# Shaping a minibinder for a WYL domain-containing protein

Target, a WYL domain-containing protein from Betaproteobacteria (possibly a single domain): MQVIKEAIKNKQTLMICYKGLPRIIEAHVYGANSAGQEFVRGYQIGGASCTDEVGWKLLDVRKIQAVTIIPDQHFAKPRQGYVRNDPAITTVYAQV

Starting binder, 76 residues: GDEMNEVDDALLNPAQRTKQGIRRIKTQIRNMIKDAKENGPSKRSLSIIAAYIPVILQLIQKTIDDAKEFIEELNQ

The predicted pose of the binder on its target:
């Protein structure tokens, strides 16, 4: 998960394959819930999805199959709707 | 794309999801290369194509790792 932490710190856009779907995501928070399950809160800007292709997603780290930083793709500021005290992520390892 | 086959992917096990991911990435790379040949590449499209390569390689490596675990289980 070091790649995700780096992308969050630098506001770099990620390509993530999650549950068999390649996604282009702006990761905003990486951390764990009270049970120690790890999640990524990100805003999907492109790629496939089971529901809506664009919008906020909560990704279970165990279901992330592949991840890389998209070269020279950054987001300038957090997306609207970003909540720094995400109730799903009680222990923060990295955040925008 | 054809959503009928995509609807059934919610029932896929982890190995089938990895294969689906590989197939979808291959299709996207082909489509983006075709578009770049017809309409000219852009910096953004080349960056996205470049990102697909390490992603598909990670999926292939995961398939290899799963096969190695299966073989190890057979040798017990």
């Amino acid at each position: 998960m070091q790649v995700i932490k780096e992308a969050i710190k630098n506001k770099q856009t990620l390509m993530i394959c999650y549950k068999g779907l390649p996604r282009i995501i702006e990761a905003h928070v990486y951390g764990a819930n009270s049970a120690g399950q790890e999640f990524v809160r990100g805003y999907q800007i492109g790629g496939a999805s089971c529901t809506d292709e664009v919008g906020w997603k909560l990704l279970d780290v165990r279901k992330i199959q592949a991840v890389t930083i998209i070269p020279d793709q950054h987001f300038a500021k957090p997306r609207q709707g970003y909540v720094r005290n995400d109730p799903a992520i009680t222990t923060v390892y990295a955040q925008v | 794309g054809d959503e009928m086959n995509e609807v059934d992917d919610a029932l896929l096990n982890p190995a089938q999801r990895t294969k689906q991911g590989i197939r979808r990435i291959k299709t996207q790379i082909r489509n983006m290369i075709k578009d770049a040949k017809e309409n000219g590449p852009s910096k953004r499209s080349l960056s996205i194509i470049a990102a697909y390569i390490p992603v598909i390689l990670q999926l292939i490596q995961k398939t290899i790792d799963d096969a190695k675990e299966f073989i190890e289980e057979l040798n017990q």

The site spans several strands of the target and their adjoining loops. Helix 2 of the binder covers a largely hydrophobic surface formed by target M15, C17, I24, A66, T68 and I70, with binder S47 and Q58 hydrogen-bonding to the backbones of target P71 and V67, respectively. Helix 1 meets target K19, L21, P22 and Q65.

Every structure and outcome here is computed, and none is measured. Each step modifies the working design, the best one so far.

## Step 1: G to L at position 21

Binder G21, in helix 1, only grazes target C17 and G20. Leucine is predicted to boost binding and enters the working design.

It rests against target C17, G20, L21 and Q65. The pose shifts, and binder T18 loses its hydrogen bond to target Q65. Burying a hydrophobic side chain probably outweighs that loss, and leucine also suits a helix better than glycine does.

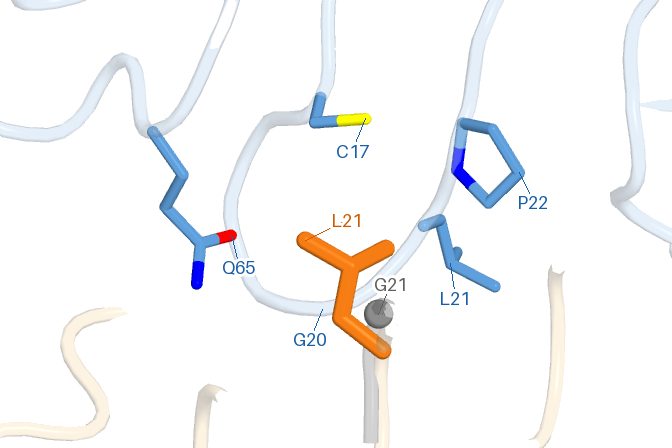
G to L at position 21, with the old residue gray, the new one orange, and target C17, G20, L21, P22 and Q65 blue. Throughout, dashed lines are the polar contacts of just the one model drawn; a bond that most other predictions lack is treated as absent in the text.

## Step 2: D to M at position 2, A to M at position 51

Binder D2, in the N-terminal loop, has no consistent partner, while A51 in helix 2 sits against target M15 and I70. Predicted affinity decreases sharply, and both replacements are discarded.

No reliable pose emerges. Methionine may be too large for alanine's space, though the pair cannot separate the two effects.

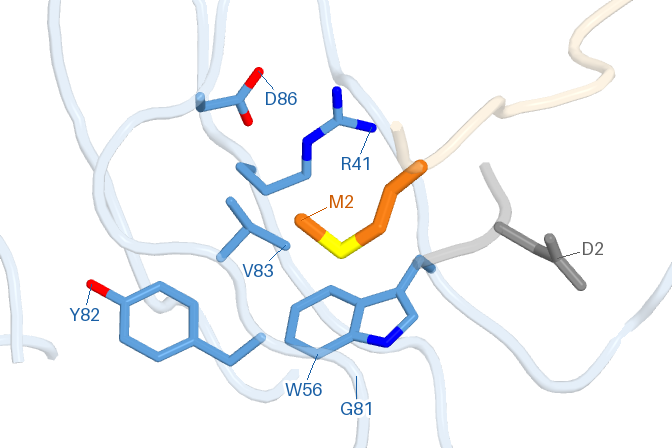
D to M at position 2, with target R41, W56, Y82 and D86.

## Step 3: E to Y at position 6, Q to E at position 28

Binder E6, in the loop, contacts target Y18, and Q28 in helix 1 hydrogen-bonds to the backbone of target A48. The predicted effect is neutral, so the working design stands.

Y6 brushes target K19 and K63, and E28 scarcely reaches target A48. Neither original contact appears essential, unless the replacements offset each other.

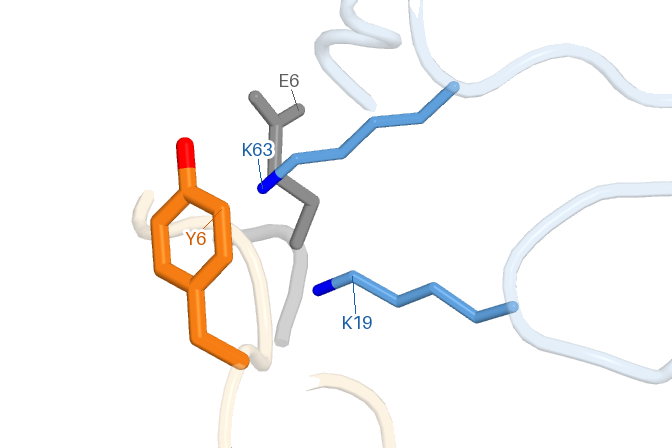
E to Y at position 6 near target K19 and K63, with the old binder overlaid on the new pose.

## Step 4: V to F at position 7, S to K at position 47

The backbone of binder V7, in the loop, hydrogen-bonds to target K19. Binder S47, in helix 2, touches target P71 and bonds to its backbone. The pair comes out far behind in the prediction and is dropped.

The binder cannot be placed with confidence. Lysine may crowd a junction suited to serine, but phenylalanine could also contribute.

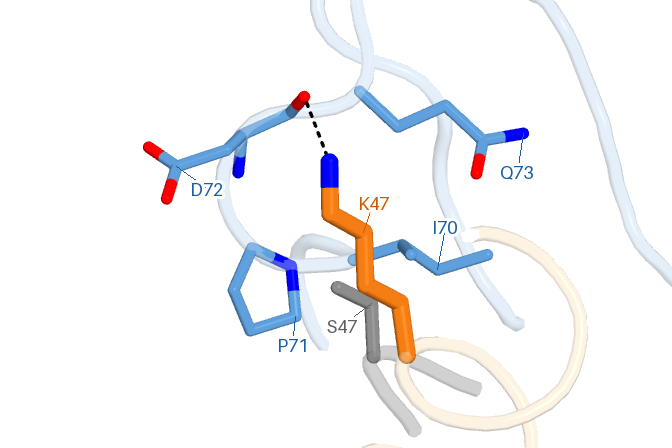
S to K at position 47, with target I70, P71, D72 and Q73.

## Step 5: E to Y at position 6

Binder E6, which lies against target Y18, is now replaced alone. Predicted affinity is essentially unchanged, and glutamate stays.

Tyrosine only skims target K19, so its ring apparently finds little surface to bury. This also suggests that E28 was roughly neutral in step 3.

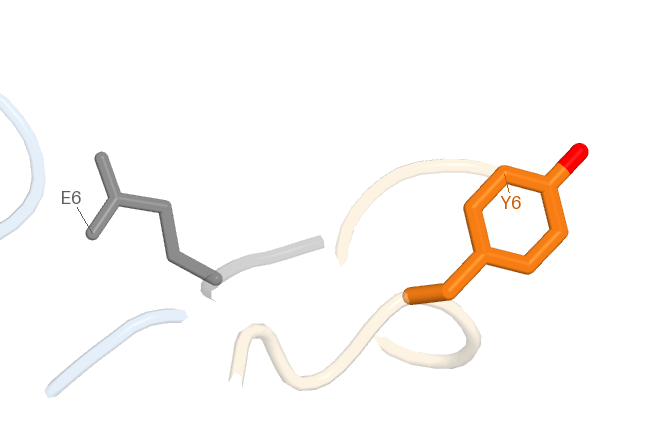
E to Y at position 6, with the old binder overlaid on the new pose.

## Step 6: M to A at position 4

Binder M4, in the loop, lightly touches target W56, K57 and L58. Alanine comes out level in the prediction and is not adopted.

A faint contact with target L58 remains, while binder Y52 leaves target P22. Methionine probably contributes little in this pose.

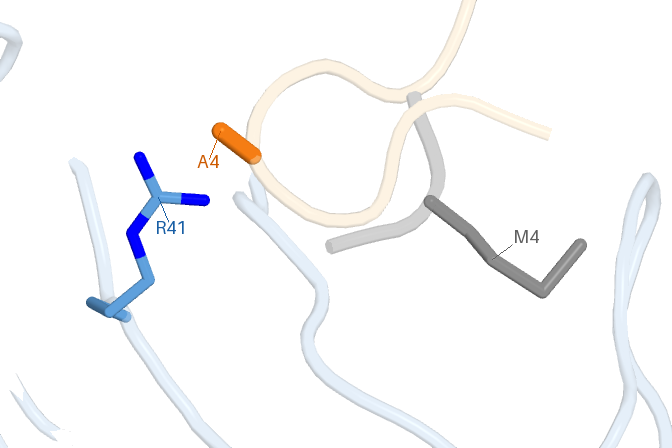
M to A at position 4 in an overlay, with target R41.

## Step 7: Q to S at position 28

Binder Q28 hydrogen-bonds to the backbone of target A48. Serine is predicted to diminish binding, so glutamine remains.

S28 contacts target P22 in a different pose. The missing bond is an incomplete explanation, since E28 also lacked it. Serine may be too small to support the earlier arrangement.

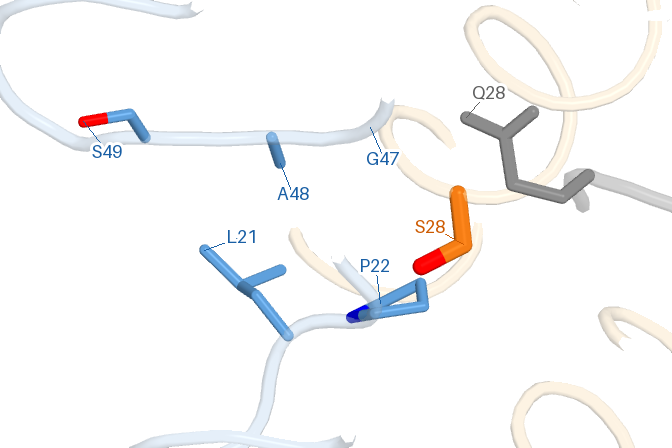
Q to S at position 28, with target L21, P22, G47, A48 and S49.

## Step 8: N to F at position 31

Binder N31, in helix 1, makes no lasting contact with the target. Predicted affinity increases, and F31 joins L21 in the working design.

The ring settles on target P22 and A48, small nonpolar residues that plausibly suit an aromatic partner. As the pose shifts, binder L21 leaves target G20, and binder R24 leaves target L21.

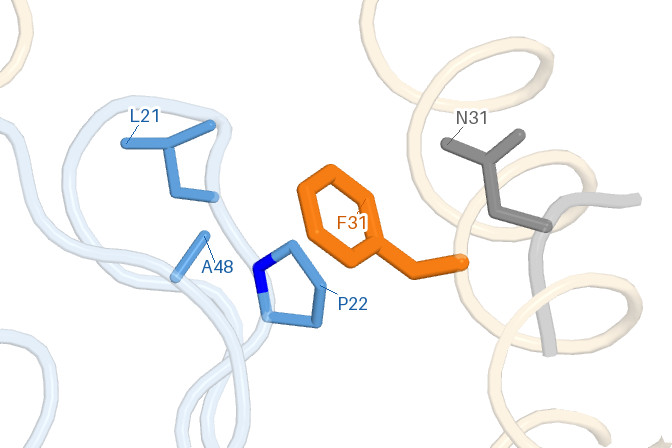
N to F at position 31 in an overlay, with target L21, P22 and A48.

## Step 9: D to R at position 2

In the shifted pose, binder D2 forms a salt bridge with target R23 and nestles against target S49 and C50, hydrogen-bonding to S49 and the C50 backbone. The predicted effect of arginine is negative, and aspartate is retained.

R2 finds no stable partner, the pose moves, and binder V55 loses target A66. A positive charge is probably unwelcome beside target R23.

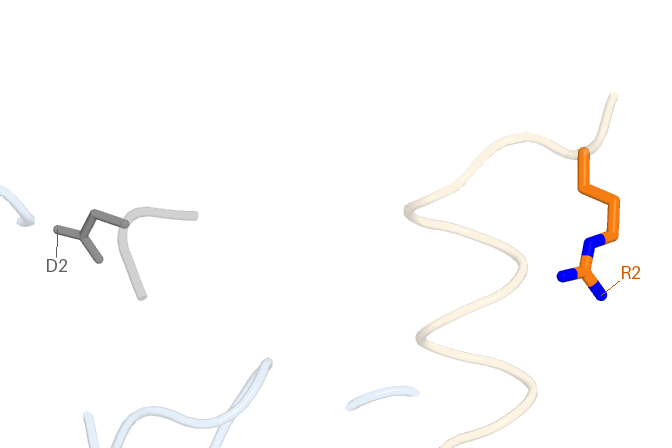
D to R at position 2, with the old binder superimposed on the new pose.

## Step 10: D to Y at position 2, E to T at position 3

Binder D2 engages target R23, S49 and C50, while its neighbor E3 lies against target K19. The variant comes out behind in the prediction and is set aside.

Neither new residue holds a contact, and the pose shifts. Removing acidic groups near basic target residues is a likely cause, though each replacement's share is unknown.

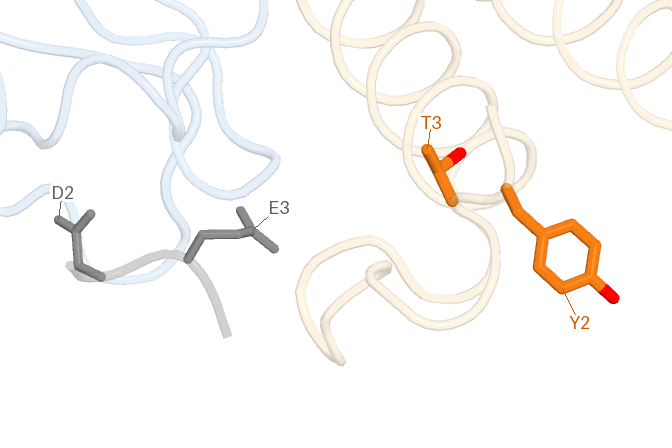
An overlay showing D to Y at position 2 and E to T at position 3.

## Step 11: D to E at position 2

This replacement keeps the charge that binder D2 presents to target R23 and adds a methylene group. Predicted affinity decreases, so D2 stays.

Glutamate sustains none of aspartate's contacts, and the binder shifts. Charge alone seems insufficient: the bonds to target S49 and C50 may require the shorter side chain.

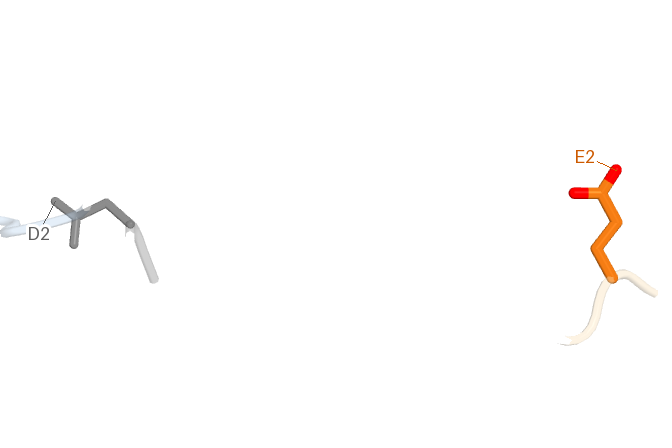
D to E at position 2, with the old binder laid over the new pose.

## Step 12: R to Q at position 44

Binder R44, in helix 2, leans on target Q73 and hydrogen-bonds to it through the binder's backbone. Glutamine is predicted to diminish binding and is not kept.

Q44 preserves the packing but loses the bond. Because that bond uses the backbone, the side chain probably acts indirectly, by positioning the helix.

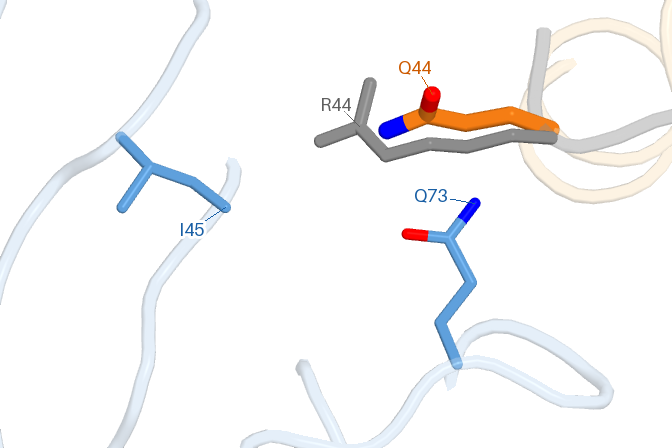
R to Q at position 44, with target I45 and Q73.

## Step 13: F to E at position 31

Binder F31 covers target P22 and A48. The predicted effect is negative, leaving the working design unchanged.

Like the original asparagine, E31 fails to engage the target, and the pose shifts. Together with step 8, this suggests a preference for a hydrophobic side chain here.

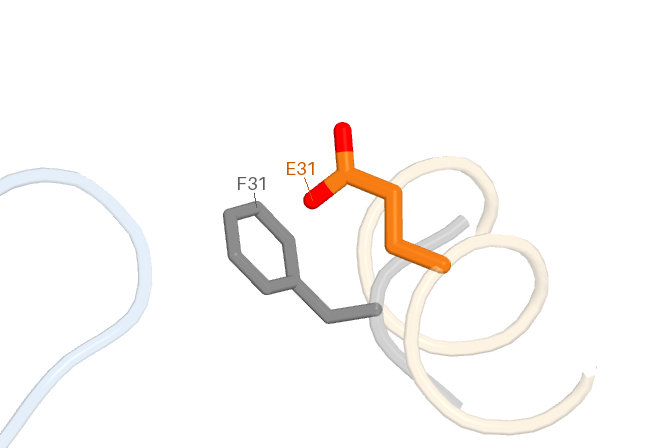
F to E at position 31, with the old binder overlaid on the new pose.

## Step 14: R to M at position 44, A to L at position 51

Binder R44 contacts target Q73, and binder A51 fits against target M15 and I70. Predicted affinity decreases steeply, and neither replacement is carried forward.

The pose is too uncertain to interpret. As in step 2, enlarging residue 51 may push helix 2 off the strands, but again a second replacement clouds the cause.

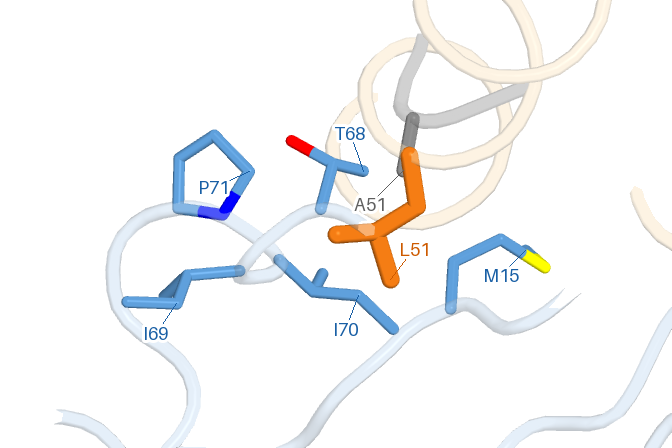
A to L at position 51, with the variant laid on the earlier pose beside target M15, T68, I69, I70 and P71.

## Step 15: E to G at position 3, F to E at position 31

Binder E3 touches target K19, and binder F31 rests on target P22 and A48. This pair comes out behind in the prediction and is rejected.

Both positions disengage as the pose moves. E31 alone was already unfavorable, so glycine's effect is unclear.

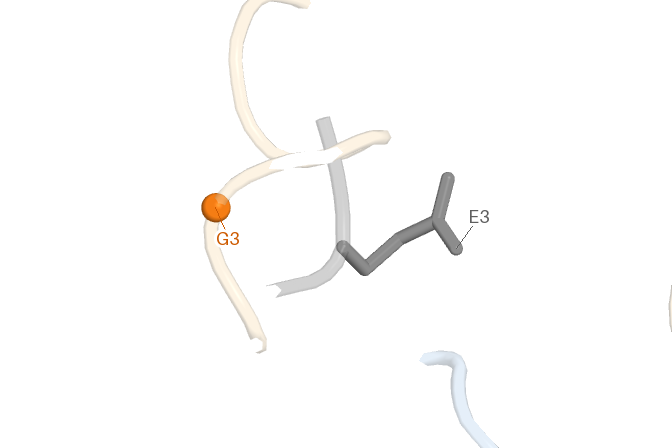
E to G at position 3, with the old binder superimposed on the new pose.

## Step 16: R to S at position 44

Binder R44 provides packing and a backbone hydrogen bond to target Q73. The predicted effect of serine is strongly negative, and arginine remains.

S44 hardly reaches target Q73. Glutamine kept the packing and cost less, which suggests that side-chain length matters here.

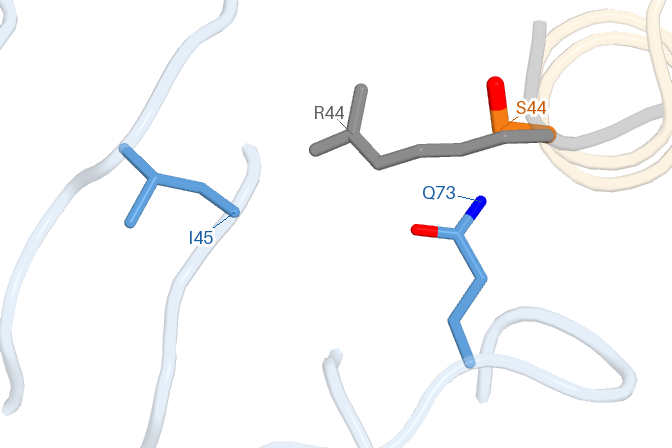
R to S at position 44, with target I45 and Q73.

## Step 17: S to M at position 47

Binder S47 hydrogen-bonds to the backbone of target P71. Methionine is predicted to diminish binding greatly and is discarded.

No dependable pose results. Methionine lacks serine's hydroxyl and, like lysine in step 4, needs more room. This position probably calls for a small hydrogen-bond donor.

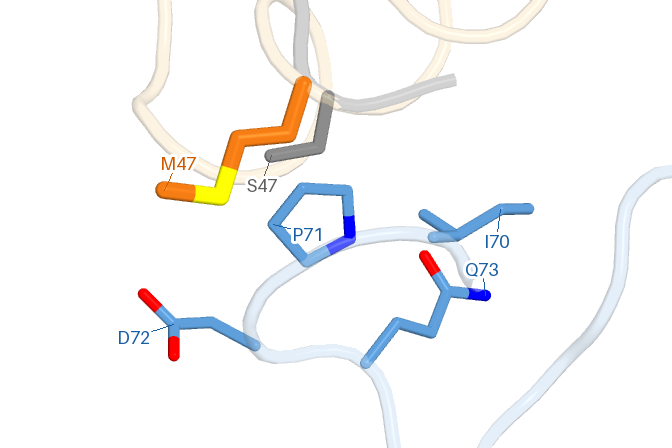
S to M at position 47, with target I70, P71, D72 and Q73.

## Step 18: E to K at position 3

Binder E3 lies alongside target K19. With lysine, predicted affinity decreases, so E3 is retained.

K3 makes no persistent contact, plausibly because target K19 repels it. Threonine and glycine also lost this contact, consistent with a preference for an acidic residue.

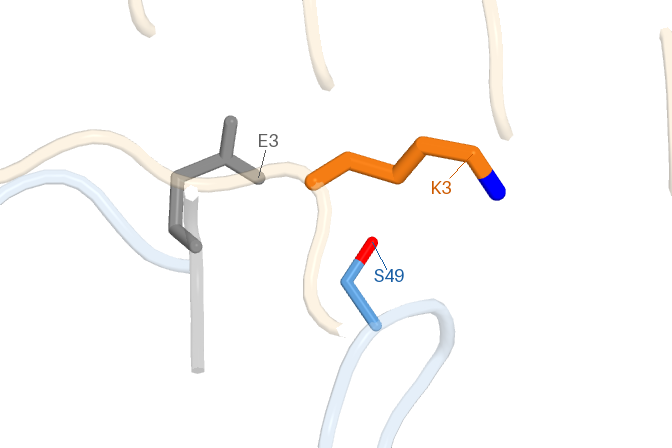
E to K at position 3 in an overlay, with target S49.

## Step 19: Q to N at position 28, P to S at position 54

Binder Q28 now touches target C17 and P22 and hydrogen-bonds to the backbone of target G20. Binder P54, in helix 2, sits against target T68. The pair comes out ahead in the prediction, and both replacements are kept.

N28 retains the bond to target G20 and the contact with target P22, while S54 adds a hydrogen bond to its packing against target T68. That bond, the removal of proline from a helix, or the shorter amide could each help, and this step cannot distinguish them.

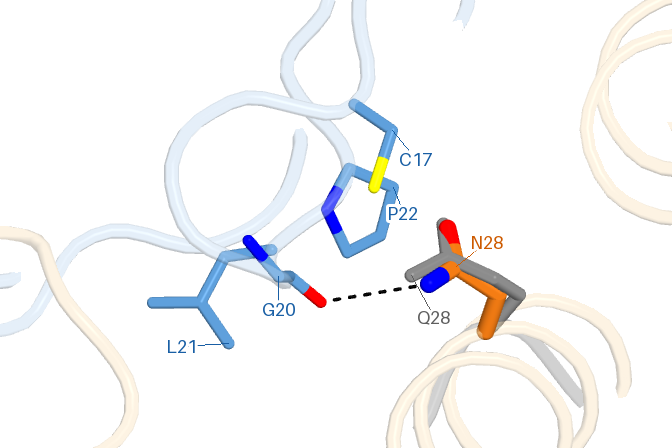
Q to N at position 28, with target C17, G20, L21 and P22.

## The resulting design

The best design overall carries L21, N28, F31 and S54: GDEMNEVDDALLNPAQRTKQLIRRIKTNIRFMIKDAKENGPSKRSLSIIAAYISVILQLIQKTIDDAKEFIEELNQ

It comes out far ahead of the starting binder in the prediction, and its interface is modelled with confidence.

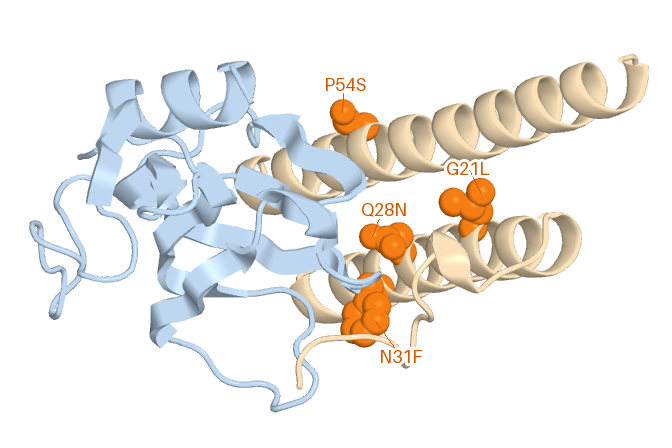
The final complex, with the target pale blue, the binder pale orange, and side chains that differ from the start as orange spheres.

## What this target wants from a binder

The predictions favor a helix lying close against the target's strands. Binder I48, A51, Y52, V55 and L59 supply hydrophobic packing, while S47, S54, Q58 and K62 hydrogen-bond to target P71, T68, V67 and Q65, respectively. Binder K43 forms a salt bridge with target D72, and arginine is preferred at position 44, beside target Q73.

On helix 1, they favor an aromatic ring at position 31 over target P22 and A48, with an amide at position 28 reaching the backbone of target G20. Binder L21, D2 and E3 are also favored where tested, although none is among the final pose's main contacts.

The predictions argue against bulk at binder position 47 and, less certainly, 51. They also disfavor shortening residue 44, serine at 28, glutamate at 31, and positive charge at 2 or 3.